# A nanobody against a Bacteroidota response regulatory domain

The surface covered by this nanobody consists of one face of a helix near the target's N-terminus and, beside it, a loop leading into a later helix. It mixes hydrophobic side chains with polar and acidic ones. The target is a response regulatory domain-containing protein from Bacteroidota.

Target sequence: MNARKKILVVDDNSIHLFLIQSILLDKNYDVTVADHPQKAVELVKQNEYHLIILDIMMPDMDGFQFLDFKNTLELNKNTPVIIVSAKTDSWSIKSAFDKGASDYITKPIENEIVVRKVRDILRKH

Starting nanobody: QVQLVESGGGLVQAGGSLRLSCAASGFTLSSYLAAWYRQAPGKEREWVAAISSKGGRTKYADSVKGRFTISRDNAKNTVYLQMNSLKPEDTAVYYCYVIGSEEYWGQGTQVTVSA

The predicted pose of the binder on its target:
């Protein structure tokens, strides 16, 4: 495969977006960012992604509502999703997987964890 | 003990320049994204500029683009904010912030720009 893998990162915190974007661009991925849920909705309707990295704590839209919406779309219904969250308890993590997340990254965001989890997800697909 | 210490603030006339420094101790900055925030009286703290851990990527708030430059010297464990063409509306307490395996905030340094 010669084309770069396309990754969408969704988070309303511009510093977290910049951090994840910078980590992934350094690994030569094709990275699109969305800083609010409405932009993310438009992007997944019009573009196919290999991976979505999604913060579930957005003020205008619950990240799980976005995940449910994505799963109704032909274009991205099978696209894996990594959830990013400050919550570390086993109940929150289990809930994310029960709702269709493919993996989970806890905050604070660490370079090596992002790189490894993204690589591992993309190898499976 | 982990610390971020800002310095270089002060009083300056509009149109002038200041350079802020943020020195880290107790940990190594080279694996951390760094940013500057500011908080004017009666306003919420706002992001100003950010720089990736290796320094190859920067991002600025629209209000400071072209006037402010963030940089870092990882060998000196220090982040900088060069502020040129200062305006009275730049008056604020400026905070250093870093994020990596942990998150840290500095105590802040006052910048006052007189008309």
């Amino acid at each position: 495969m010669n084309a770069r893998k396309k990754i969408l990162v969704v988070d309303d915190n511009s510093i977290h977006l910049f951090l994840i974007q910078s980590i992934l661009l350094d690994k030569n991925y094709d990275v699109t960012v969305a800083d609010h849920p409405q932009k993310a909705v438009e992007l997944v309707k019009q573009n196919e992604y290999h991976l979505i990295i999604l913060d579930i704590m957005m003020p205008d839209m619950d990240g799980f509502q976005f995940l449910d919406f994505k799963n109704t779309l032909e274009l991205n219904k099978n696209t894996p999703v990594i959830i990013v969250s400050a919550k570390t308890d086993s109940w929150s993590i289990k809930s994310a997987f029960d709702k269709g997340a493919s993996d989970y990254i806890t905050k604070p965001i660490e370079n090596e964890i992002v790189v490894r989890k993204v690589r591992d997800i993309l190898r499976k697909h | 003990q982990v610390q971020l210490v800002e310095s270089g603030g002060g009083l300056v006339q509009a149109g002038g320049s200041l350079r802020l420094s943020c020195a880290a101790s107790g940990f190594t900055l080279s694996s951390y994204l760094a940013a500057w925030y500011r908080q004017a009286p009666g306003k919420e703290r706002e992001w100003v500029a950010a720089i990736s851990s290796k320094g190859g990527r920067t991002k600025y708030a629209d209000s400071v683009k072209g006037r402010f430059t963030i940089s870092r010297d990882n060998a000196k464990n220090t982040v900088y904010l060069q502020m040129n063409s200062l305006k009275p509306e730049d008056t604020a307490v400026y905070y250093c912030y870093v994020i990596g395996s942990e998150e840290y905030w500095g105590q802040g340094t006052q910048v006052t720009v007189s008309a």

All structures and outcomes here were predicted by computation, and none was measured. Residues are numbered sequentially along each chain, without an antibody numbering scheme.

In the starting model, the binder's L33 in CDR1 lay against target F18 and L19, while framework residues Y37 and W47 met target I15. From CDR2, A50, R57 and K59 gathered around target F18, with R57 extending to S22 and L25. From CDR3, I99 rested on target L19 and S101 on target E110. Each round mutated the best design so far and was compared with it.

## Round 1: A35Y, I99H and G100W

Combining A35Y in CDR1 with I99H and G100W in CDR3 gave a design that ranked far worse. Originally, A35 grazed target I15, I99 sat on target L19, and G100 skimmed target P108, I109 and E110. The variant could not be placed reliably on the target. Large rings replacing two tiny residues may have crowded the interface, but no single mutation can be blamed.

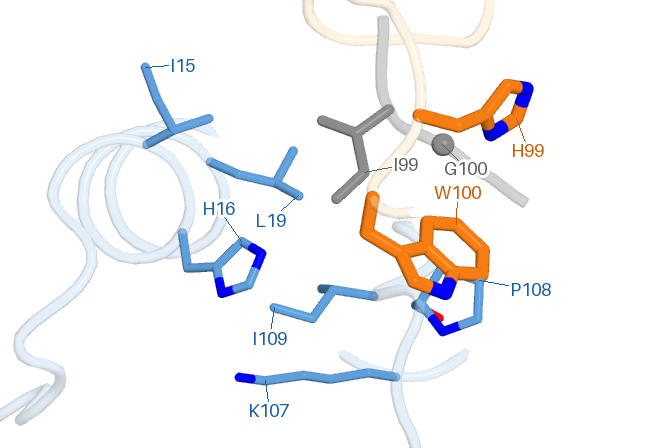
I99H and G100W laid onto the earlier pose near target I15, L19, P108 and I109, with old side chains gray, new ones orange and target residues blue. In every panel, a dashed line is a polar contact in that particular model; only those that persist from model to model count as bonds in the text.

## Round 2: I99H

On its own, I99H ranked worse. Histidine kept isoleucine's contact with target L19, reached P108 and I109, and hydrogen-bonded to the I109 backbone. Binder W47 also gained target S14. The added contacts do not explain the loss, although a polar ring may cover leucine less comfortably in this setting.

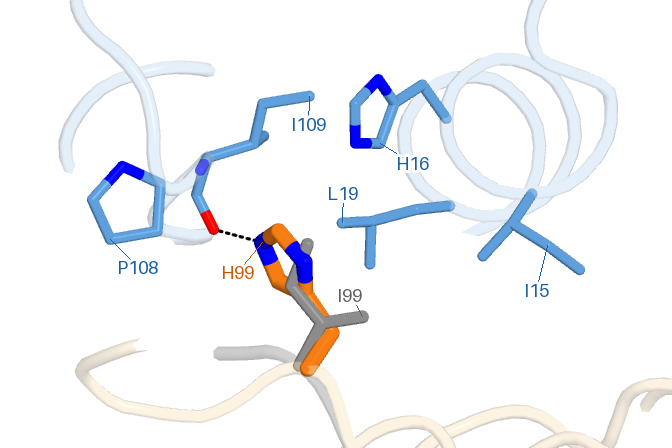
I99H with target I15, H16, L19, P108 and I109.

## Round 3: L33P

The CDR1 mutation L33P also ranked worse. Leucine had bridged target F18 and L19, whereas proline met L19, S22 and I23 in a shifted pose. Binder Y32, S53 and I99 found new partners in target N111, D26 and E110, respectively, and R57 left target S22. These gains apparently did not make up for losing leucine's fit against F18.

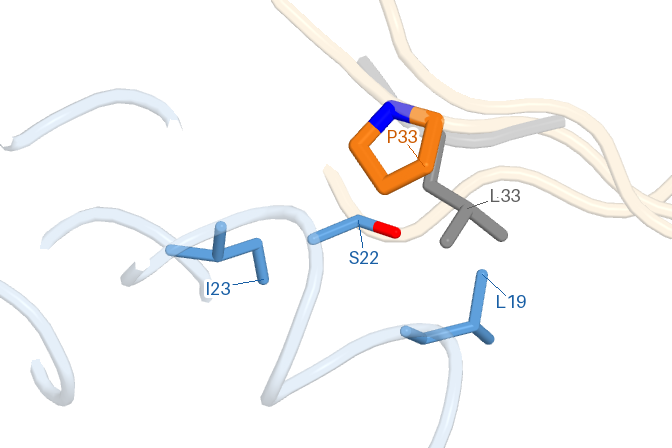
L33P with target L19, S22 and I23, the old binder laid onto the new pose.

## Round 4: L33V, S52N and K59R

A variant with L33V in CDR1 and S52N and K59R in CDR2 ranked worse. Valine retained target F18 and L19 and added I15. N52 leaned on target F18 more than serine had, and R59 met it as lysine did. Elsewhere, binder Y37 and W47 lost target I15, W47 gained S14, Y97 settled on I15, and R57 lost S22. This reshuffling may have been costly, but the mutations' effects cannot be separated.

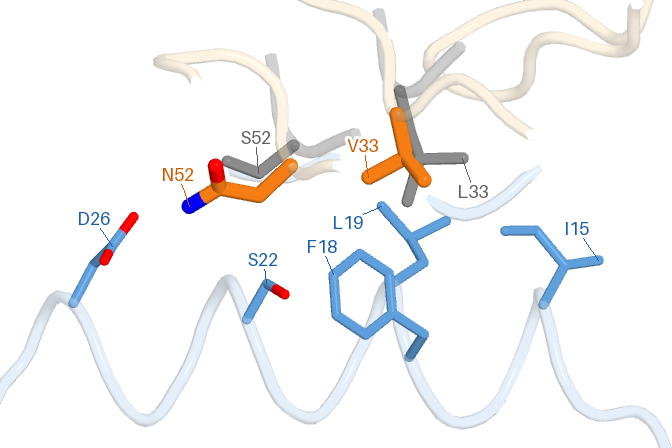
L33V and S52N with target I15, F18, L19, S22 and D26.

## Round 5: S53M

With S53M in CDR2, the design ranked better. Serine had made no consistent contact, while methionine reached target S22 and I23, and binder R57 gave up S22. A long, flexible, nonpolar side chain probably covered hydrophobic surface on I23 that serine left exposed. M53 was carried forward.

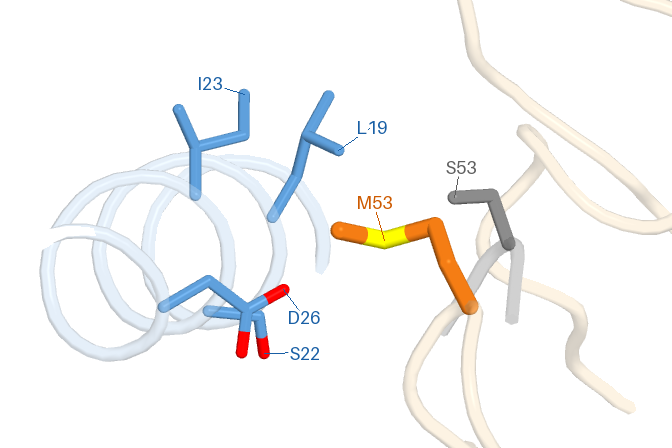
S53M with target L19, S22, I23 and D26.

## Round 6: I99H

Added to the M53 design, I99H ranked worse. Histidine took over isoleucine's contact with target L19, added P108 and again hydrogen-bonded to the I109 backbone. As in round 2, that bond brought no net benefit, perhaps because a polar group must shed water to form it.

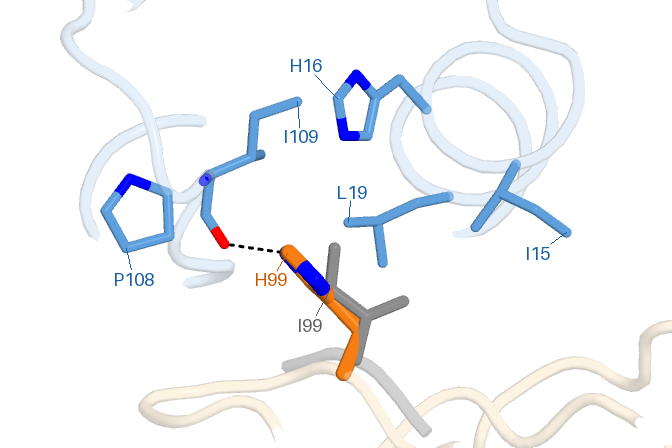
I99H beside target I15, H16, L19, P108 and I109.

## Round 7: S101G

The CDR3 mutation S101G ranked better. By now, serine only brushed target E110. Glycine instead formed a backbone-to-backbone hydrogen bond with target I109, and binder E103 came to rest on target P108. Having no side chain and greater backbone freedom plausibly let CDR3 lie closer to the target loop. The best design so far now carried M53 and G101.

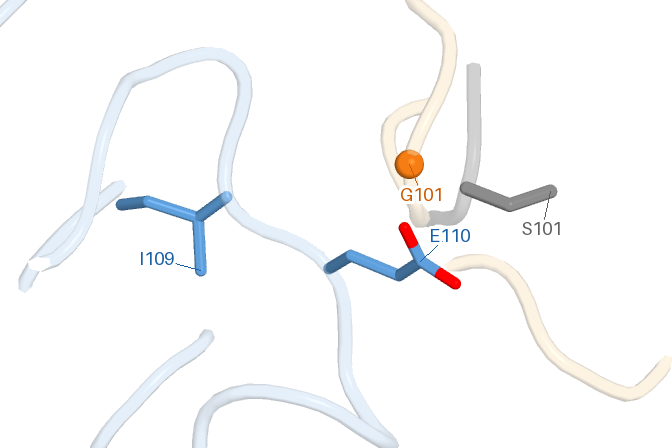
S101G with target I109 and E110.

## Round 8: I99H

In this new background, I99H ranked far worse. Histidine touched target L19, as isoleucine had, and also I109, but lacked the hydrogen bond seen earlier. An unsatisfied polar ring against hydrophobic residues could be costly, though the contacts hardly account for so large a drop.

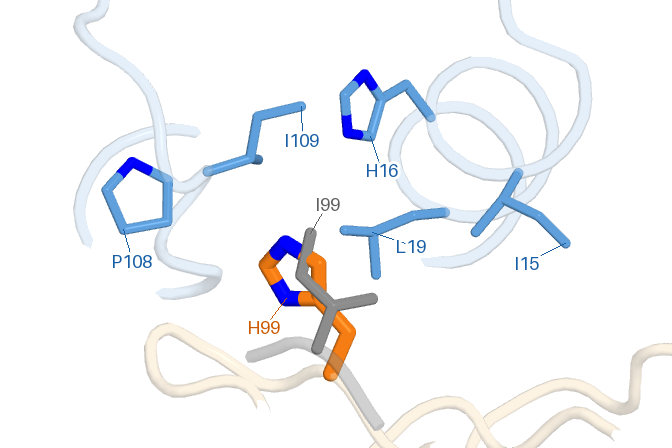
I99H among target I15, H16, L19, P108 and I109.

## Round 9: S31V, G56D and I99H

Together, S31V in CDR1, G56D in CDR2 and I99H ranked worse. Neither S31 nor G56 had held a steady contact. V31 just reached target N111, and D56 put a negative charge near the target's acidic D26. H99 extended from target L19 to P108 and I109, and binder S52 gained target F18. Repulsion was possible, but I99H alone had done still more harm, so D56 cannot be singled out.

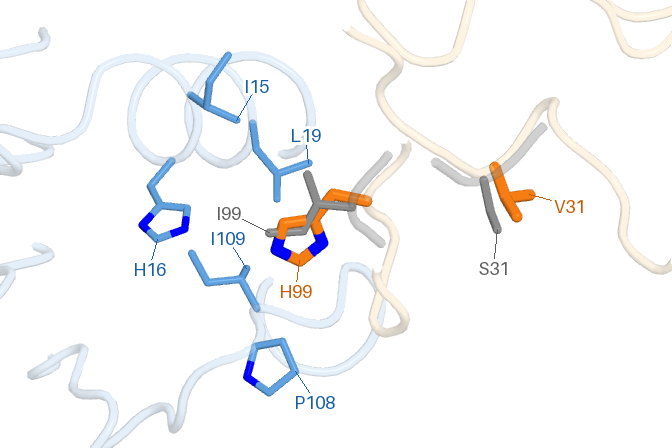
I99H and S31V with target I15, H16, L19, P108 and I109.

## Round 10: Y97V

Shrinking a residue at the base of CDR3 through Y97V left the design ranking worse. Tyrosine had only grazed target I15, and valine made no lasting contact. Binder I99 also lost target L19, and E103 lost target P108. The tyrosine may therefore have helped to position the isoleucine-bearing loop.

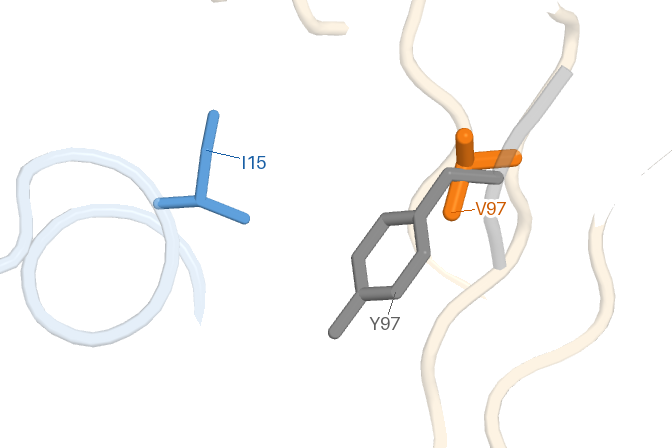
Y97V with target I15.

## Round 11: Y97W

Enlarging the same residue through Y97W ranked worse too. Tryptophan pressed on target I15 more fully than tyrosine, but binder G101 lost its bond to target I109 and E103 left P108. Binder R57 exchanged a salt bridge with target D26 for a hydrogen bond to Q21. The bulkier ring seems to have improved one contact while disturbing others across the interface.

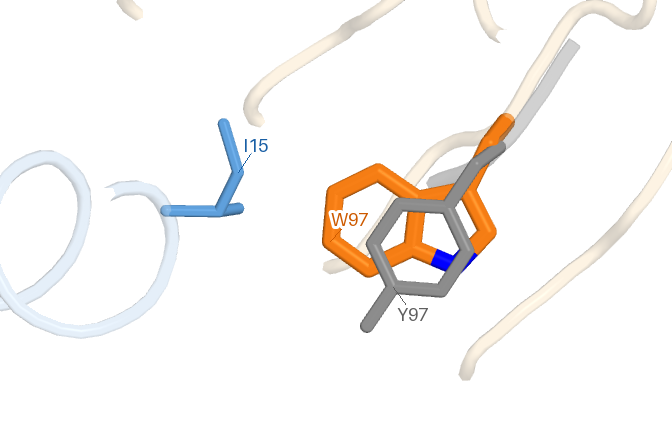
Y97W with target I15.

## Round 12: I51D, K59R and G100Y

The design bearing I51D and K59R in CDR2 and G100Y in CDR3 ranked far worse. Positions 51 and 59 met target F18 much as before. Y100 lost glycine's light contact with target I109 and E110, and binder E103 lost target P108. Aspartate at the usually inward-facing position 51 might unsettle CDR2, or tyrosine might not fit the CDR3 turn, but neither was tested alone.

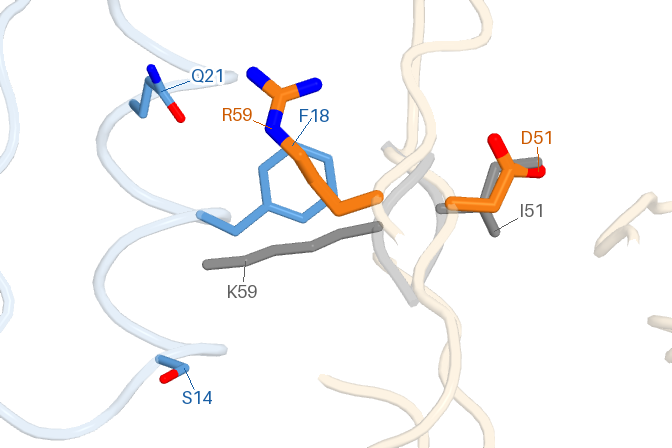
K59R and I51D with target S14, F18 and Q21.

## Round 13: L33F

L33F ranked far worse. Phenylalanine kept leucine's partners, target F18 and L19, and added I15, while binder I99 gained target P108. However, binder M53 moved from target S22 and I23 to N111. The larger, rigid ring probably displaced the methionine from the site it had occupied since round 5.

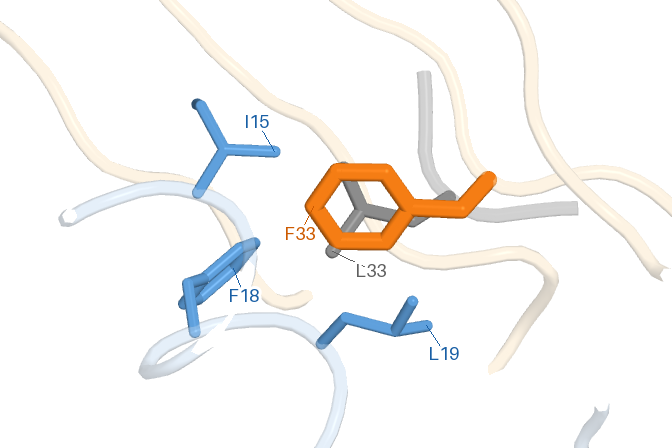
L33F with target I15, F18 and L19.

## Round 14: R57L

After R57L in CDR2, the design ranked far worse. Arginine had lain along target F18 and L25 and formed a salt bridge with D26, whereas leucine kept only F18. Binder K54 took up a bridge to D26, and E103 lost target P108. Since the substitute bridge did not rescue the design, arginine's value probably lay in combining reach, packing and charge.

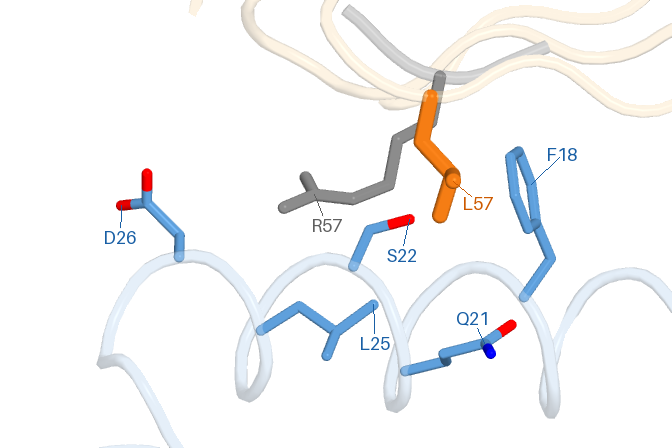
R57L with target F18, Q21, S22, L25 and D26.

## Round 15: G101K

The CDR3 mutation G101K ranked worse. Lysine lay against target E110, but glycine's backbone bond to target I109 disappeared. Despite the opposite charge on offer, this position seemed to prefer having no side chain, as the comparison with serine had also suggested.

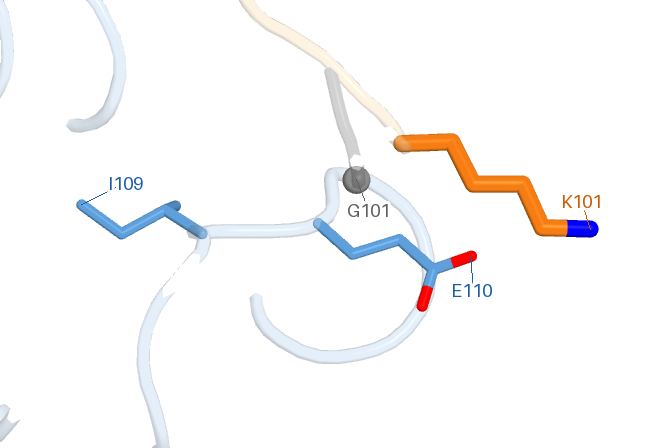
G101K with target I109 and E110.

## Round 16: E103D

E103D in CDR3 left the ranking essentially unchanged and was not kept. The shorter acid largely withdrew from target P108. Binder G101 lost its backbone bond to target I109, while G100 gained one to N111. One attachment to the target may have compensated for the other.

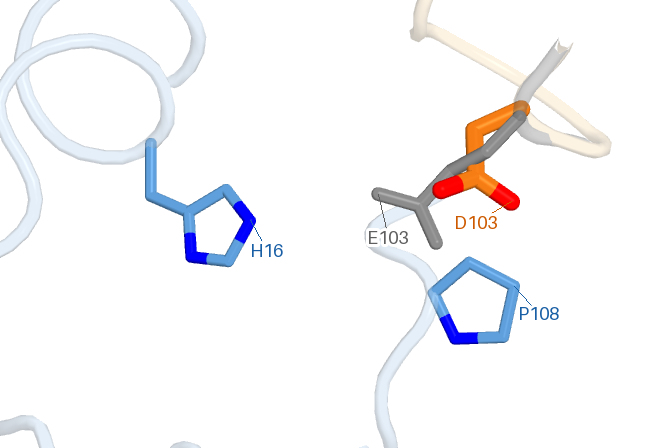
E103D with target H16 and P108.

## Round 17: G56D, Y97V and I99H

The combination of G56D, Y97V and I99H ranked better, and all three were carried forward. D56 sat near the like-charged target D26, and V97 gave up tyrosine's slight contact with target I15. H99 now rested on I15, rather than on isoleucine's partner L19. Binder R57 gained hydrogen bonds to target S22, including its backbone, and G100 formed a backbone bond with target N111.

Y97V and I99H had each ranked lower when made alone in this same design, so the mutations depended on one another. Perhaps the smaller valine made room for histidine beside target I15, but the contribution of D56 remained unresolved.

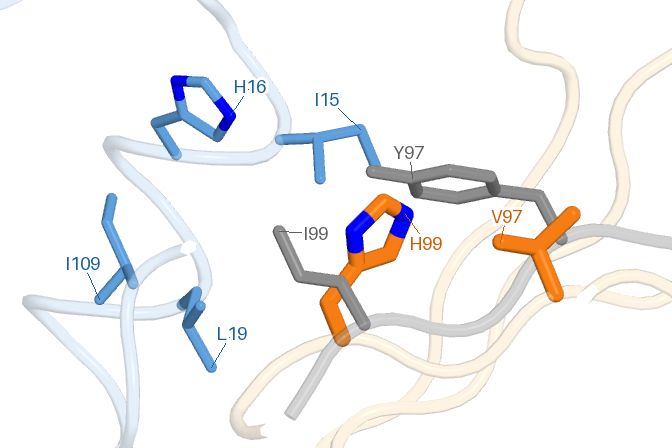
I99H and Y97V with target I15, H16, L19 and I109.

## Round 18: S31G

With S31G in CDR1, the design ranked about the same, and serine stayed. Both residues hydrogen-bonded to target N111 through their backbone, which probably made the side chain dispensable. Binder R57 lost a hydrogen bond to target S22 without an evident penalty.

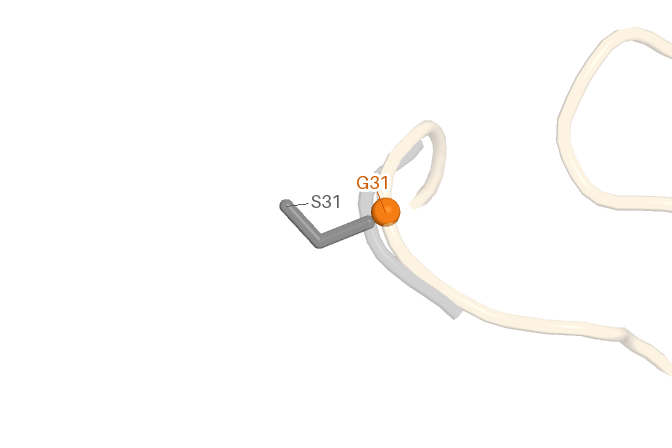
S31G, with no target residue near enough to be drawn.

## Round 19: L33Y, I51F and T58I

Introducing L33Y in CDR1 with I51F and T58I in CDR2 produced a design that ranked far worse. Positions 51 and 58 still only skimmed target F18. Y33 left F18, kept L19 and spread onto S22 and I23, which binder M53 lost. Binder S31 also lost its bond to target N111, while H99 gained L19. The displacement of M53 echoed L33F and points toward the aromatic ring at 33, although the other mutations may have contributed.

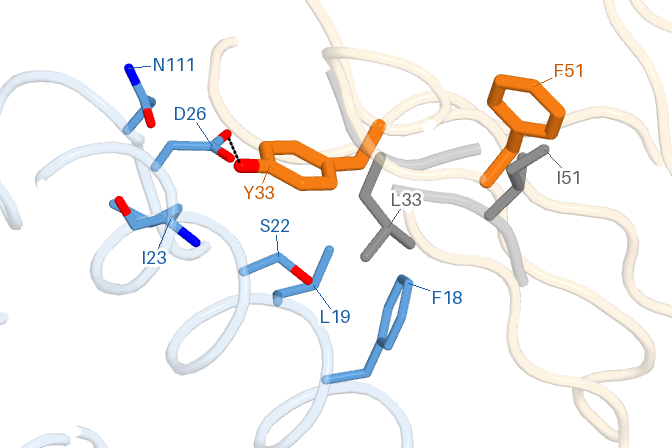
L33Y and I51F with target F18, L19, S22, I23, D26 and N111.

## The resulting design

The best design overall came from round 17 and carried S53M, G56D, Y97V, I99H and S101G. It ranked far better than the starting nanobody, and its interface was predicted with confidence.

Final nanobody: QVQLVESGGGLVQAGGSLRLSCAASGFTLSSYLAAWYRQAPGKEREWVAAISMKGDRTKYADSVKGRFTISRDNAKNTVYLQMNSLKPEDTAVYYCVVHGGEEYWGQGTQVTVSA

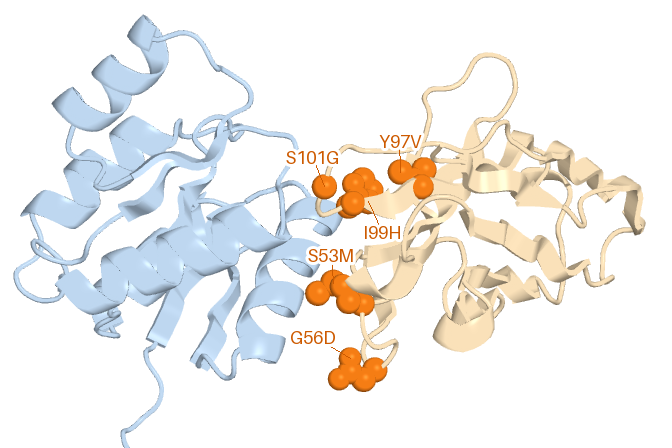
The whole final complex, with the target pale blue, the binder pale orange and side chains that differ from the start shown as orange spheres.

## What this target wants from a binder

Along the target helix, the predictions favor nonpolar side chains of fitting size. Binder L33 covered target F18 and L19, with A50 and K59 also against F18, W47 on S14 and I15, and a flexible M53 on S22 and I23. They also favor a long, positively charged residue at binder position 57, where arginine spanned target F18, S22 and L25 and paired with D26.

At the target loop and adjoining helix, the predictions favor close backbone contact: binder G101 with target I109, and G100 and S31 with target N111. Glycine outranked both serine and lysine at 101. Binder positions 97 and 99 are best considered together, since histidine at 99 was favored only alongside V97 and D56.

The predictions argue against proline or aromatic rings at binder position 33, tryptophan at 97 and leucine at 57. Bulky residues at 100 are suspect, though they appeared only in combinations. Above all, a mutation that adds local contacts should be checked for what it displaces elsewhere.